# Mutating a minibinder against the THUMP domain of an rRNA methyltransferase

On the THUMP domain of ribosomal RNA large subunit methyltransferase K/L from Syntrophotalea carbinolica lies a largely helical surface where hydrophobic side chains sit among acidic and basic ones. A 91-residue minibinder covers it in the model, using its second and third helices and an adjoining loop.

Target sequence: TAYRICLWSRLASRVLMPIAEFSAEDPDQLYAAVGAVPWEEHMTAAGTLAVDAQLRRSKINHSRFAALRVKDAVVDRFRERFDQRPSIDLERPDIRLNLHIDRDQATLSLDL

Starting binder: MSLEEKAERLEYAEDPERALAELMNEAISRIAEILERHPDKLSEEQKREYNDIIDRMIDFRLEKDEYSEEGISILRLAVYLYNKFYEENGQ

A model of the two together, with the target as the first chain:
Amino acid sequence: TAYRICLWSRLASRVLMPIAEFSAEDPDQLYAAVGAVPWEEHMTAAGTLAVDAQLRRSKINHSRFAALRVKDAVVDRFRERFDQRPSIDLERPDIRLNLHIDRDQATLSLDL
Amino acid sequence: MSLEEKAERLEYAEDPERALAELMNEAISRIAEILERHPDKLSEEQKREYNDIIDRMIDFRLEKDEYSEEGISILRLAVYLYNKFYEENGQ
Repeated sequence: TAYRICLWSRLASRVLMPIAEFSAEDPDQLYAAVGAVPWEEHMTAAGTLAVDAQLRRSKINHSRFAALRVKDAVVDRFRERFDQRPSIDLERPDIRLNLHIDRDQATLSLDL
Repeated sequence: MSLEEKAERLEYAEDPERALAELMNEAISRIAEILERHPDKLSEEQKREYNDIIDRMIDFRLEKDEYSEEGISILRLAVYLYNKFYEENGQ
């Protein structure tokens, strides 16, 4: 019973909280838009993060590279402002980010 | 400065980890551009090699993202493949 509840809870409890919406037609536009988010309000430079991306009909044709550009933008903002960067933890991050793009319309969300 | 010259100077950068990351992003972009703009100049094997090295750089950046011999080796292969395209196509 406990195992079934835990498994179902993980599958059914995906909650995305959008924190930014913007246009992105290439990885540089994506990087710039994500970098403008005040990440220090959502996490610390000592924390860990992971980024997932789902793209549909986008000129950005490599979803994992899009995820990488999101990560770069967050990391670079912390480096520039605090001289410290968050670490990556793909399994159990403090913050998980989700990027969804349909054509040129991007939504960046906190996953929880 | 060329990708090769930048790669040779990585250890002298103020922040080698960031320099490696930025250079990998540049290499990814340039190799992807070859695949997009010049597919007719590539064999199927070459297309596979270019897609593979892009994926290896992305995997390294998403999983490790550190200044290491592994990262440097991956980048050196990417630079080699990039330069080889222009040697074979007269640029």

All structures and binding effects here come from a structure prediction model, and none was measured at the bench. Each candidate is made from the best design so far, the incumbent, and compared with it. Mutations, always in the binder, carry forward only when a candidate becomes the incumbent.

## L62W

Binder L62, on helix 3, rests against target R64 and L68. With tryptophan in its place, the candidate ranks far higher and becomes the incumbent.

W62 reaches target V51, A67, L68, K71, I88 and L90, and hydrogen-bonds to the backbone of R64. The broad ring probably fills a mostly hydrophobic recess better than leucine, outweighing the loss of binder E17's salt bridges to target R79 and R85.

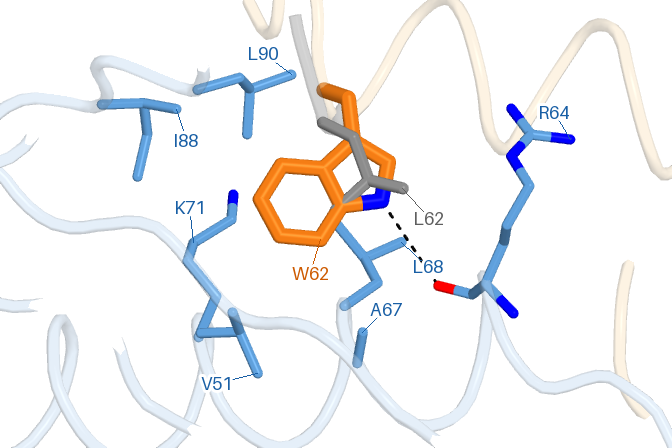
L62W, with the old side chain in gray, the new one in orange and target V51, R64, A67, L68, K71, I88 and L90 in blue. Throughout, dashed lines are the polar contacts of just the one model drawn; the text follows the consensus of the predictions, so the two can differ.

## D59A+W62K

Binder D59, on helix 3, forms a salt bridge with target R64, while W62 occupies the recess. Changing them to alanine and lysine sharply reduces predicted binding.

A59 only grazes R64, and K62 keeps just target L90. Salt bridges gained by binder D15 and E17 do not compensate. A charged, flexible chain seems a poor substitute for the ring, though the pair does not separate the mutations.

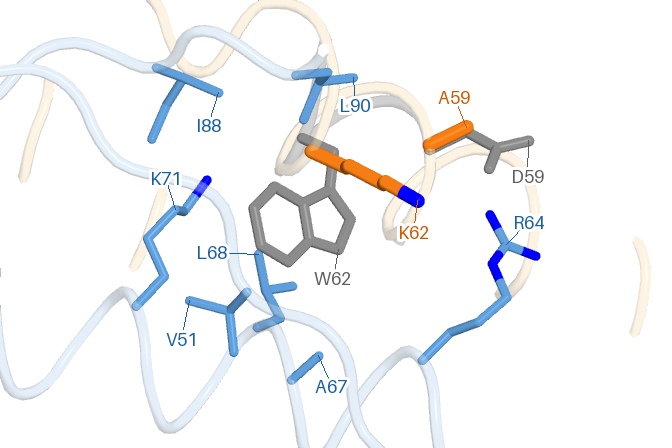
D59A+W62K beside target V51, R64, L68 and L90.

## D59G

Here D59, the partner of target R64, is changed alone, to glycine. Predicted binding is essentially unchanged, and the incumbent stays.

G59 hardly meets R64, and binder D55 loses its bridge to that arginine too. These ion pairs appear dispensable, which points to W62K as the main problem in the previous candidate.

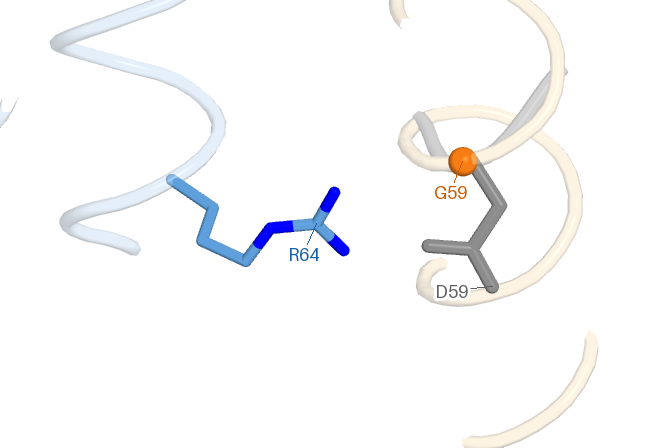
D59G next to target R64.

## R61Q+W62F

Binder R61, on helix 3, lies against target L68 and pairs with D72, despite the nearby positive charge of K71. It becomes glutamine, while W62 in the recess becomes phenylalanine. The candidate ranks lower.

Q61 keeps L68 but loses the salt bridge, and F62 covers less of the target, touching A67, L68 and L90. Either loss could be responsible.

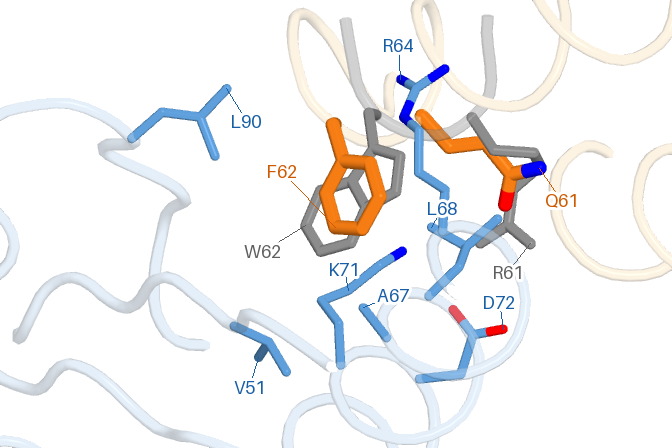
R61Q+W62F among target A67, L68, K71, D72 and L90.

## I58K

Binder I58, on helix 3, nestles against target H62, R64 and F65. Lysine here is predicted to be severely damaging.

The model can no longer place the binder with confidence, so there are no new contacts to interpret. Burying a charge where a hydrophobic side chain sat is a plausible cause.

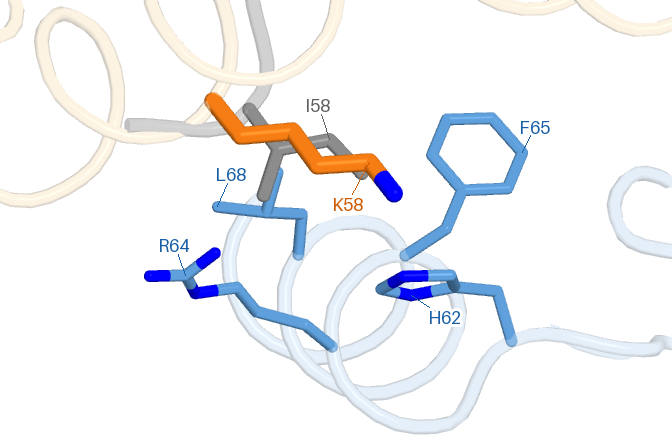
I58K with target H62, R64, F65 and L68.

## N25Y

On helix 2, binder N25 touches target F65 and hydrogen-bonds to D72. A tyrosine at this position ranks far lower.

Y25 still hydrogen-bonds to target D72 and spreads over F65, L68 and R69, so the contacts alone do not explain the drop. The ring may simply be too bulky for the helix to sit comfortably.

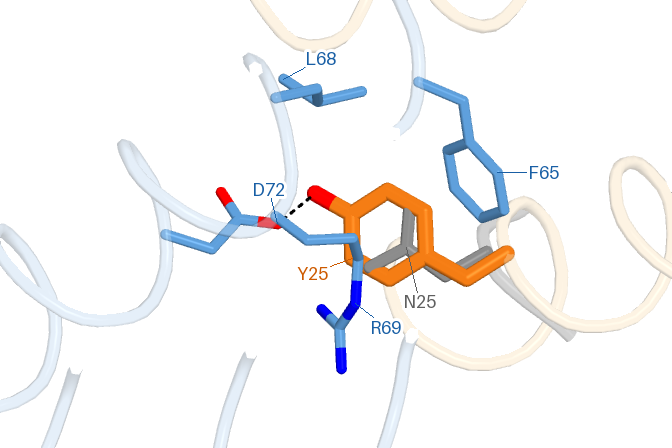
N25Y facing target F65, L68, R69 and D72.

## I54N+W62N

Asparagine replaces both binder I54, which leans on target H62 from helix 3, and W62 in the recess. By the model, this design is much less likely to bind.

N54 has no lasting contact, and N62 merely brushes the recess. Small polar side chains probably leave hydrophobic surface uncovered, although each mutation's share is unknown.

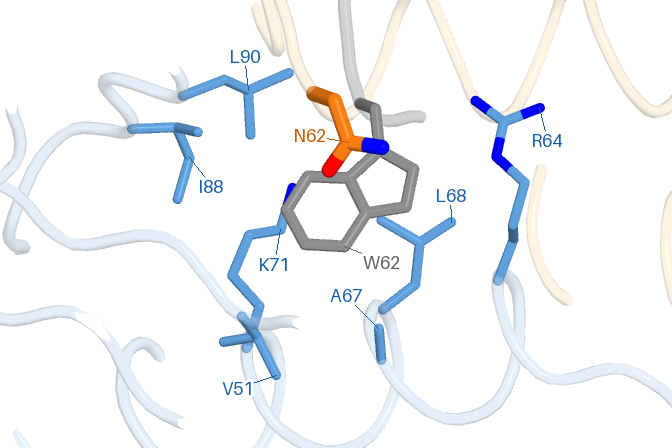
W62N with target V51, A67, L68, I88 and L90.

## R18T+R61K

Binder R18, on helix 2, bridges to target D76 and E80 close to the like-charged R79, and binder R61 pairs with target D72. Substituting threonine and lysine, respectively, greatly reduces predicted binding.

T18 makes no consistent contact, and K61 retains only target L68. The likely cost is that the binder gives up its ion pairs with this acidic stretch of helix.

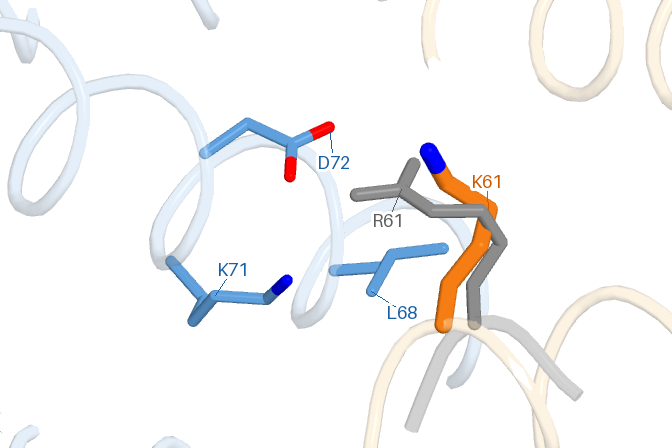
R61K near target L68, K71 and D72.

## N25E+D65E

Glutamate replaces binder N25, the hydrogen-bond partner of target D72, and the loop residue D65, which pairs with target K71. The result ranks far below the incumbent.

E65 bridges to target K71, R79 and R85, and E25 to R69. But E25 also brings negative charge close to target D28 and D72 and loses the hydrogen bond. That mismatch may outweigh the added salt bridges.

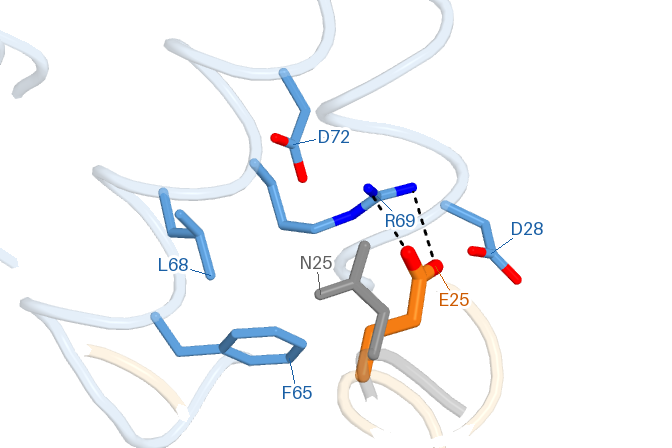
N25E amid target D28, F65, R69 and D72.

## N25W+D65A

The same binder positions now take tryptophan and alanine, replacing N25 against target F65 and D72, and D65 against K71. Predicted binding falls steeply.

No reliable arrangement of the complex emerges. Crowding at position 25 and a missing charge at position 65 could both contribute.

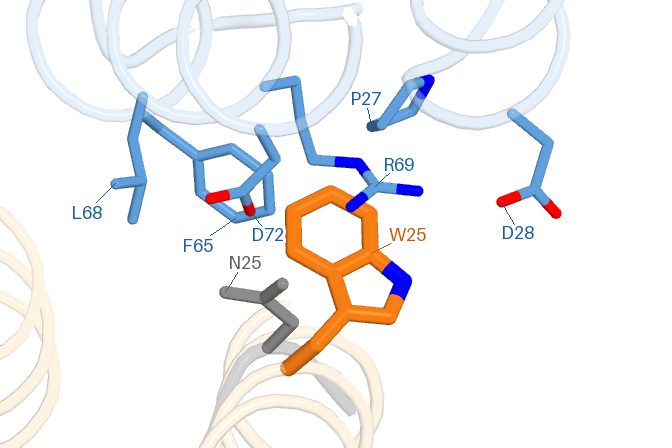
N25W with target P27, D28, F65, L68, R69 and D72.

## R61K

Binder R61, which contacts target L68 and D72, becomes lysine with no accompanying mutation. The swap is predicted to be highly damaging.

K61 stays on L68 but forms no bridge to D72. Positive charge alone is apparently insufficient: arginine's longer reach and forked, hydrogen-bonding tip may be needed to engage D72 beside target K71. This mutation could also account for the R18T+R61K result, leaving the importance of R18 open.

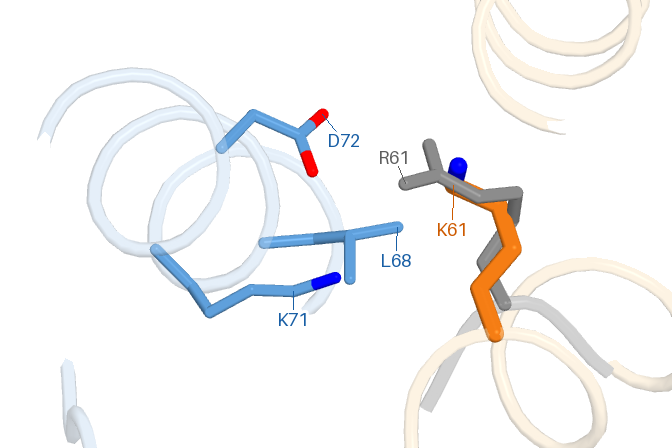
R61K alongside target L68, K71 and D72.

## R18Q+W62Y

Glutamine replaces binder R18, the partner of target D76 and E80, and tyrosine replaces W62 in the recess. This candidate is less likely to bind, by the model.

Q18 trades its salt bridges for a hydrogen bond to target R79. Y62 touches target L68, K71, I88 and L90 and hydrogen-bonds to the backbone of V51. With the recess still occupied, the lost bridges are a reasonable suspect, but neither mutation is isolated.

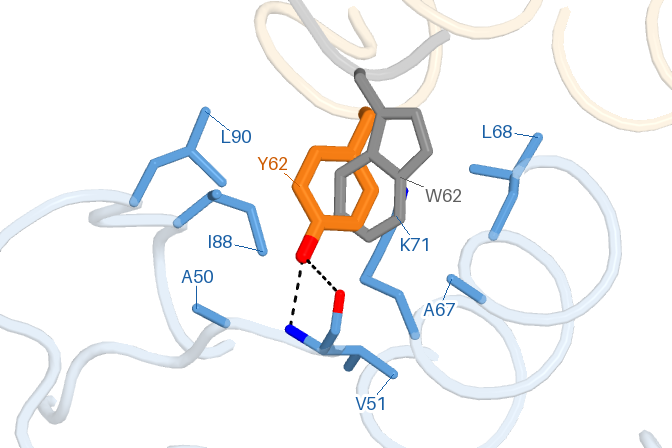
W62Y among target V51, L68, K71, I88 and L90.

## R61Y+W62K

Binder R61, on target L68 and D72, becomes tyrosine, and its neighbor W62 in the recess becomes lysine. The pair ranks far lower.

The model finds no convincing placement for the binder. Removing the D72 partner while putting a charge into the recess probably undoes adjacent anchors at once.

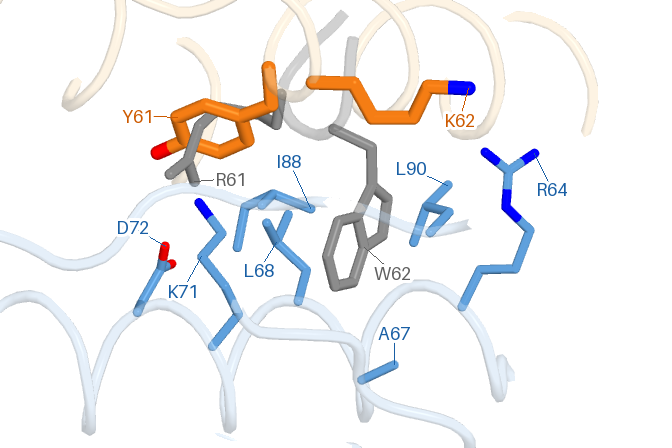
R61Y+W62K with target A67, L68, K71, D72 and L90.

## A32L+W62F

Binder A32, on helix 2, has no regular contact with the target, whereas W62 spans the recess from target V51 to L90. They become leucine and phenylalanine. Predicted binding improves, and this candidate takes over as the incumbent.

L32 reaches target H62, and F62 sits against A67, L68 and K71. Binder E17 regains its bridge to target R79, and binder R61 adds a backbone hydrogen bond to target K71. Leucine plausibly extends the packed surface while phenylalanine preserves an aromatic anchor, but neither can be credited alone.

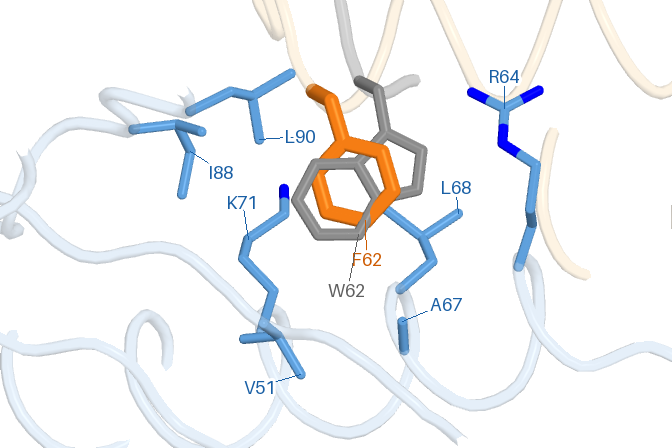
W62F surrounded by target V51, A67, L68, K71 and L90.

## I58Y

In the new incumbent, binder I58 lies against target R64 and F65. Exchanging it for tyrosine reduces predicted binding.

Y58 adds contact with target L68 and a hydrogen bond to the backbone of F65, but binder I54 comes away from target H62. The larger ring may disturb neighboring packing, though it does less harm than lysine did to the earlier incumbent.

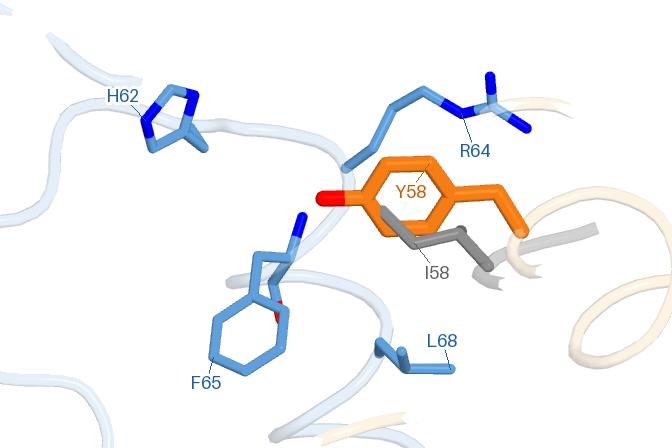
I58Y against target H62, R64, F65 and L68.

## D59Y+R61W

Binder D59 and R61, salt-bridged to target R64 and D72 respectively, become tyrosine and tryptophan. The model makes this candidate far less likely to bind.

Y59 scarcely reaches R64, and W61 holds only target L68. Since glycine was tolerated at position 59, losing the arginine is the likelier cause.

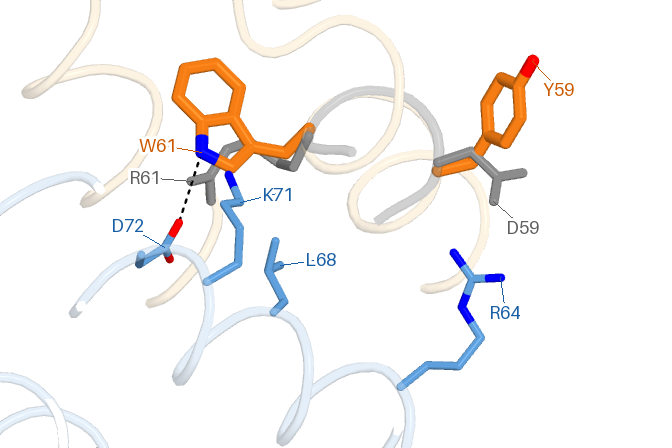
D59Y+R61W beside target R64, L68, K71 and D72.

## N25W

Tryptophan now replaces binder N25, against target F65 and D72, as a single mutation. It ranks far lower.

W25 touches target P27, F65, L68 and R69 but drops the hydrogen bond to D72. Binder E36, I54 and I58 also lose contact with target N61, H62 and F65, respectively, suggesting that the bulky ring pries the interface apart.

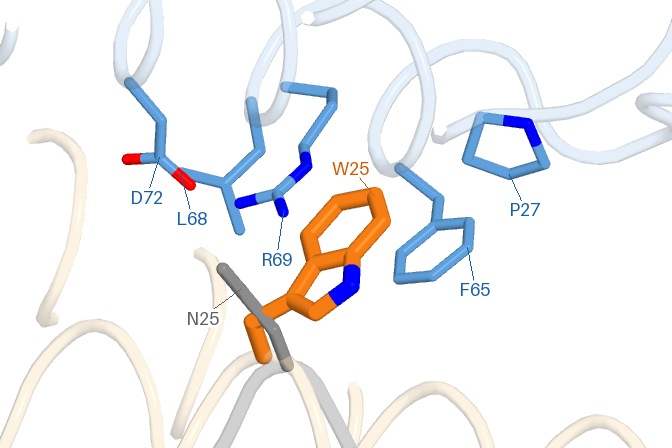
N25W next to target P27, F65, L68 and R69.

## E11K+E36K

Binder E11, on helix 1, has no stable target contact, while E36, on helix 2, hydrogen-bonds to target N61. Turning both into lysine is predicted to be tolerated, with about the same rank, so the incumbent remains.

K11 stays out of contact, and K36 only skims target K59 and N61. The hydrogen bond at this edge seems to contribute little.

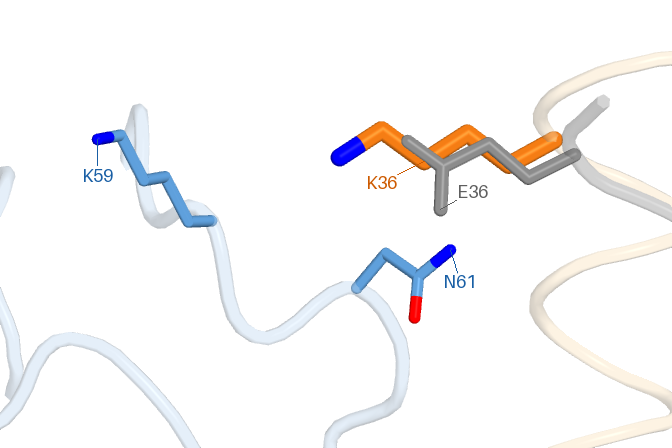
E36K near target K59 and N61.

## What this target wants from a binder

The best design overall is the A32L+W62F candidate, which differs from the start by A32L+L62F. It ranks far higher than the start, and its interface is predicted with confidence.

Final binder: MSLEEKAERLEYAEDPERALAELMNEAISRILEILERHPDKLSEEQKREYNDIIDRMIDFRFEKDEYSEEGISILRLAVYLYNKFYEENGQ

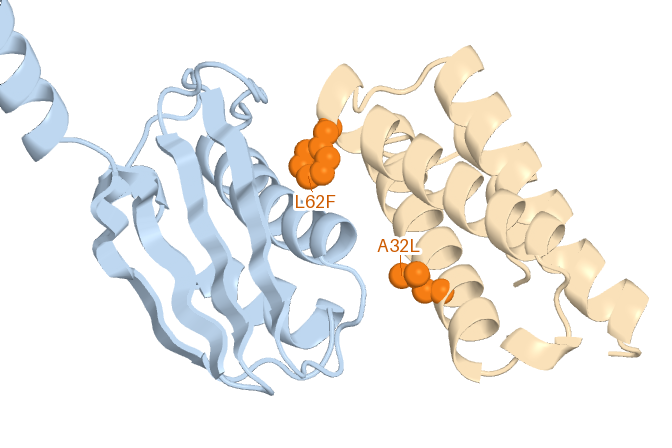
The final complex, with the target in pale blue, the binder in pale orange and the changed side chains, L32 and F62, as orange spheres.

The predictions favor a hydrophobic center with an aromatic ring at binder position 62, against target A67, L68 and K71. Tryptophan is strongly advantageous over leucine in the model, and phenylalanine ranks higher still when accompanied by L32, which covers target H62. Position 58 is best served by a compact hydrophobic side chain, isoleucine, against target R64 and F65.

Around target D72, the predictions favor precise polar partners: arginine at binder position 61, where even lysine falls far short, and a small, neutral asparagine at position 25. Binder R18, I54 and D65 are sensible to keep, although they were changed only alongside other mutations. Positions 11, 36 and 59 look more forgiving.

The changes to avoid, by the model, are lysine at position 58, lysine or asparagine at 62, bulky rings at 25 or 58, and negative charge facing target D72. Extra contacts are no guarantee of better predicted binding, as several candidates that add them rank lower.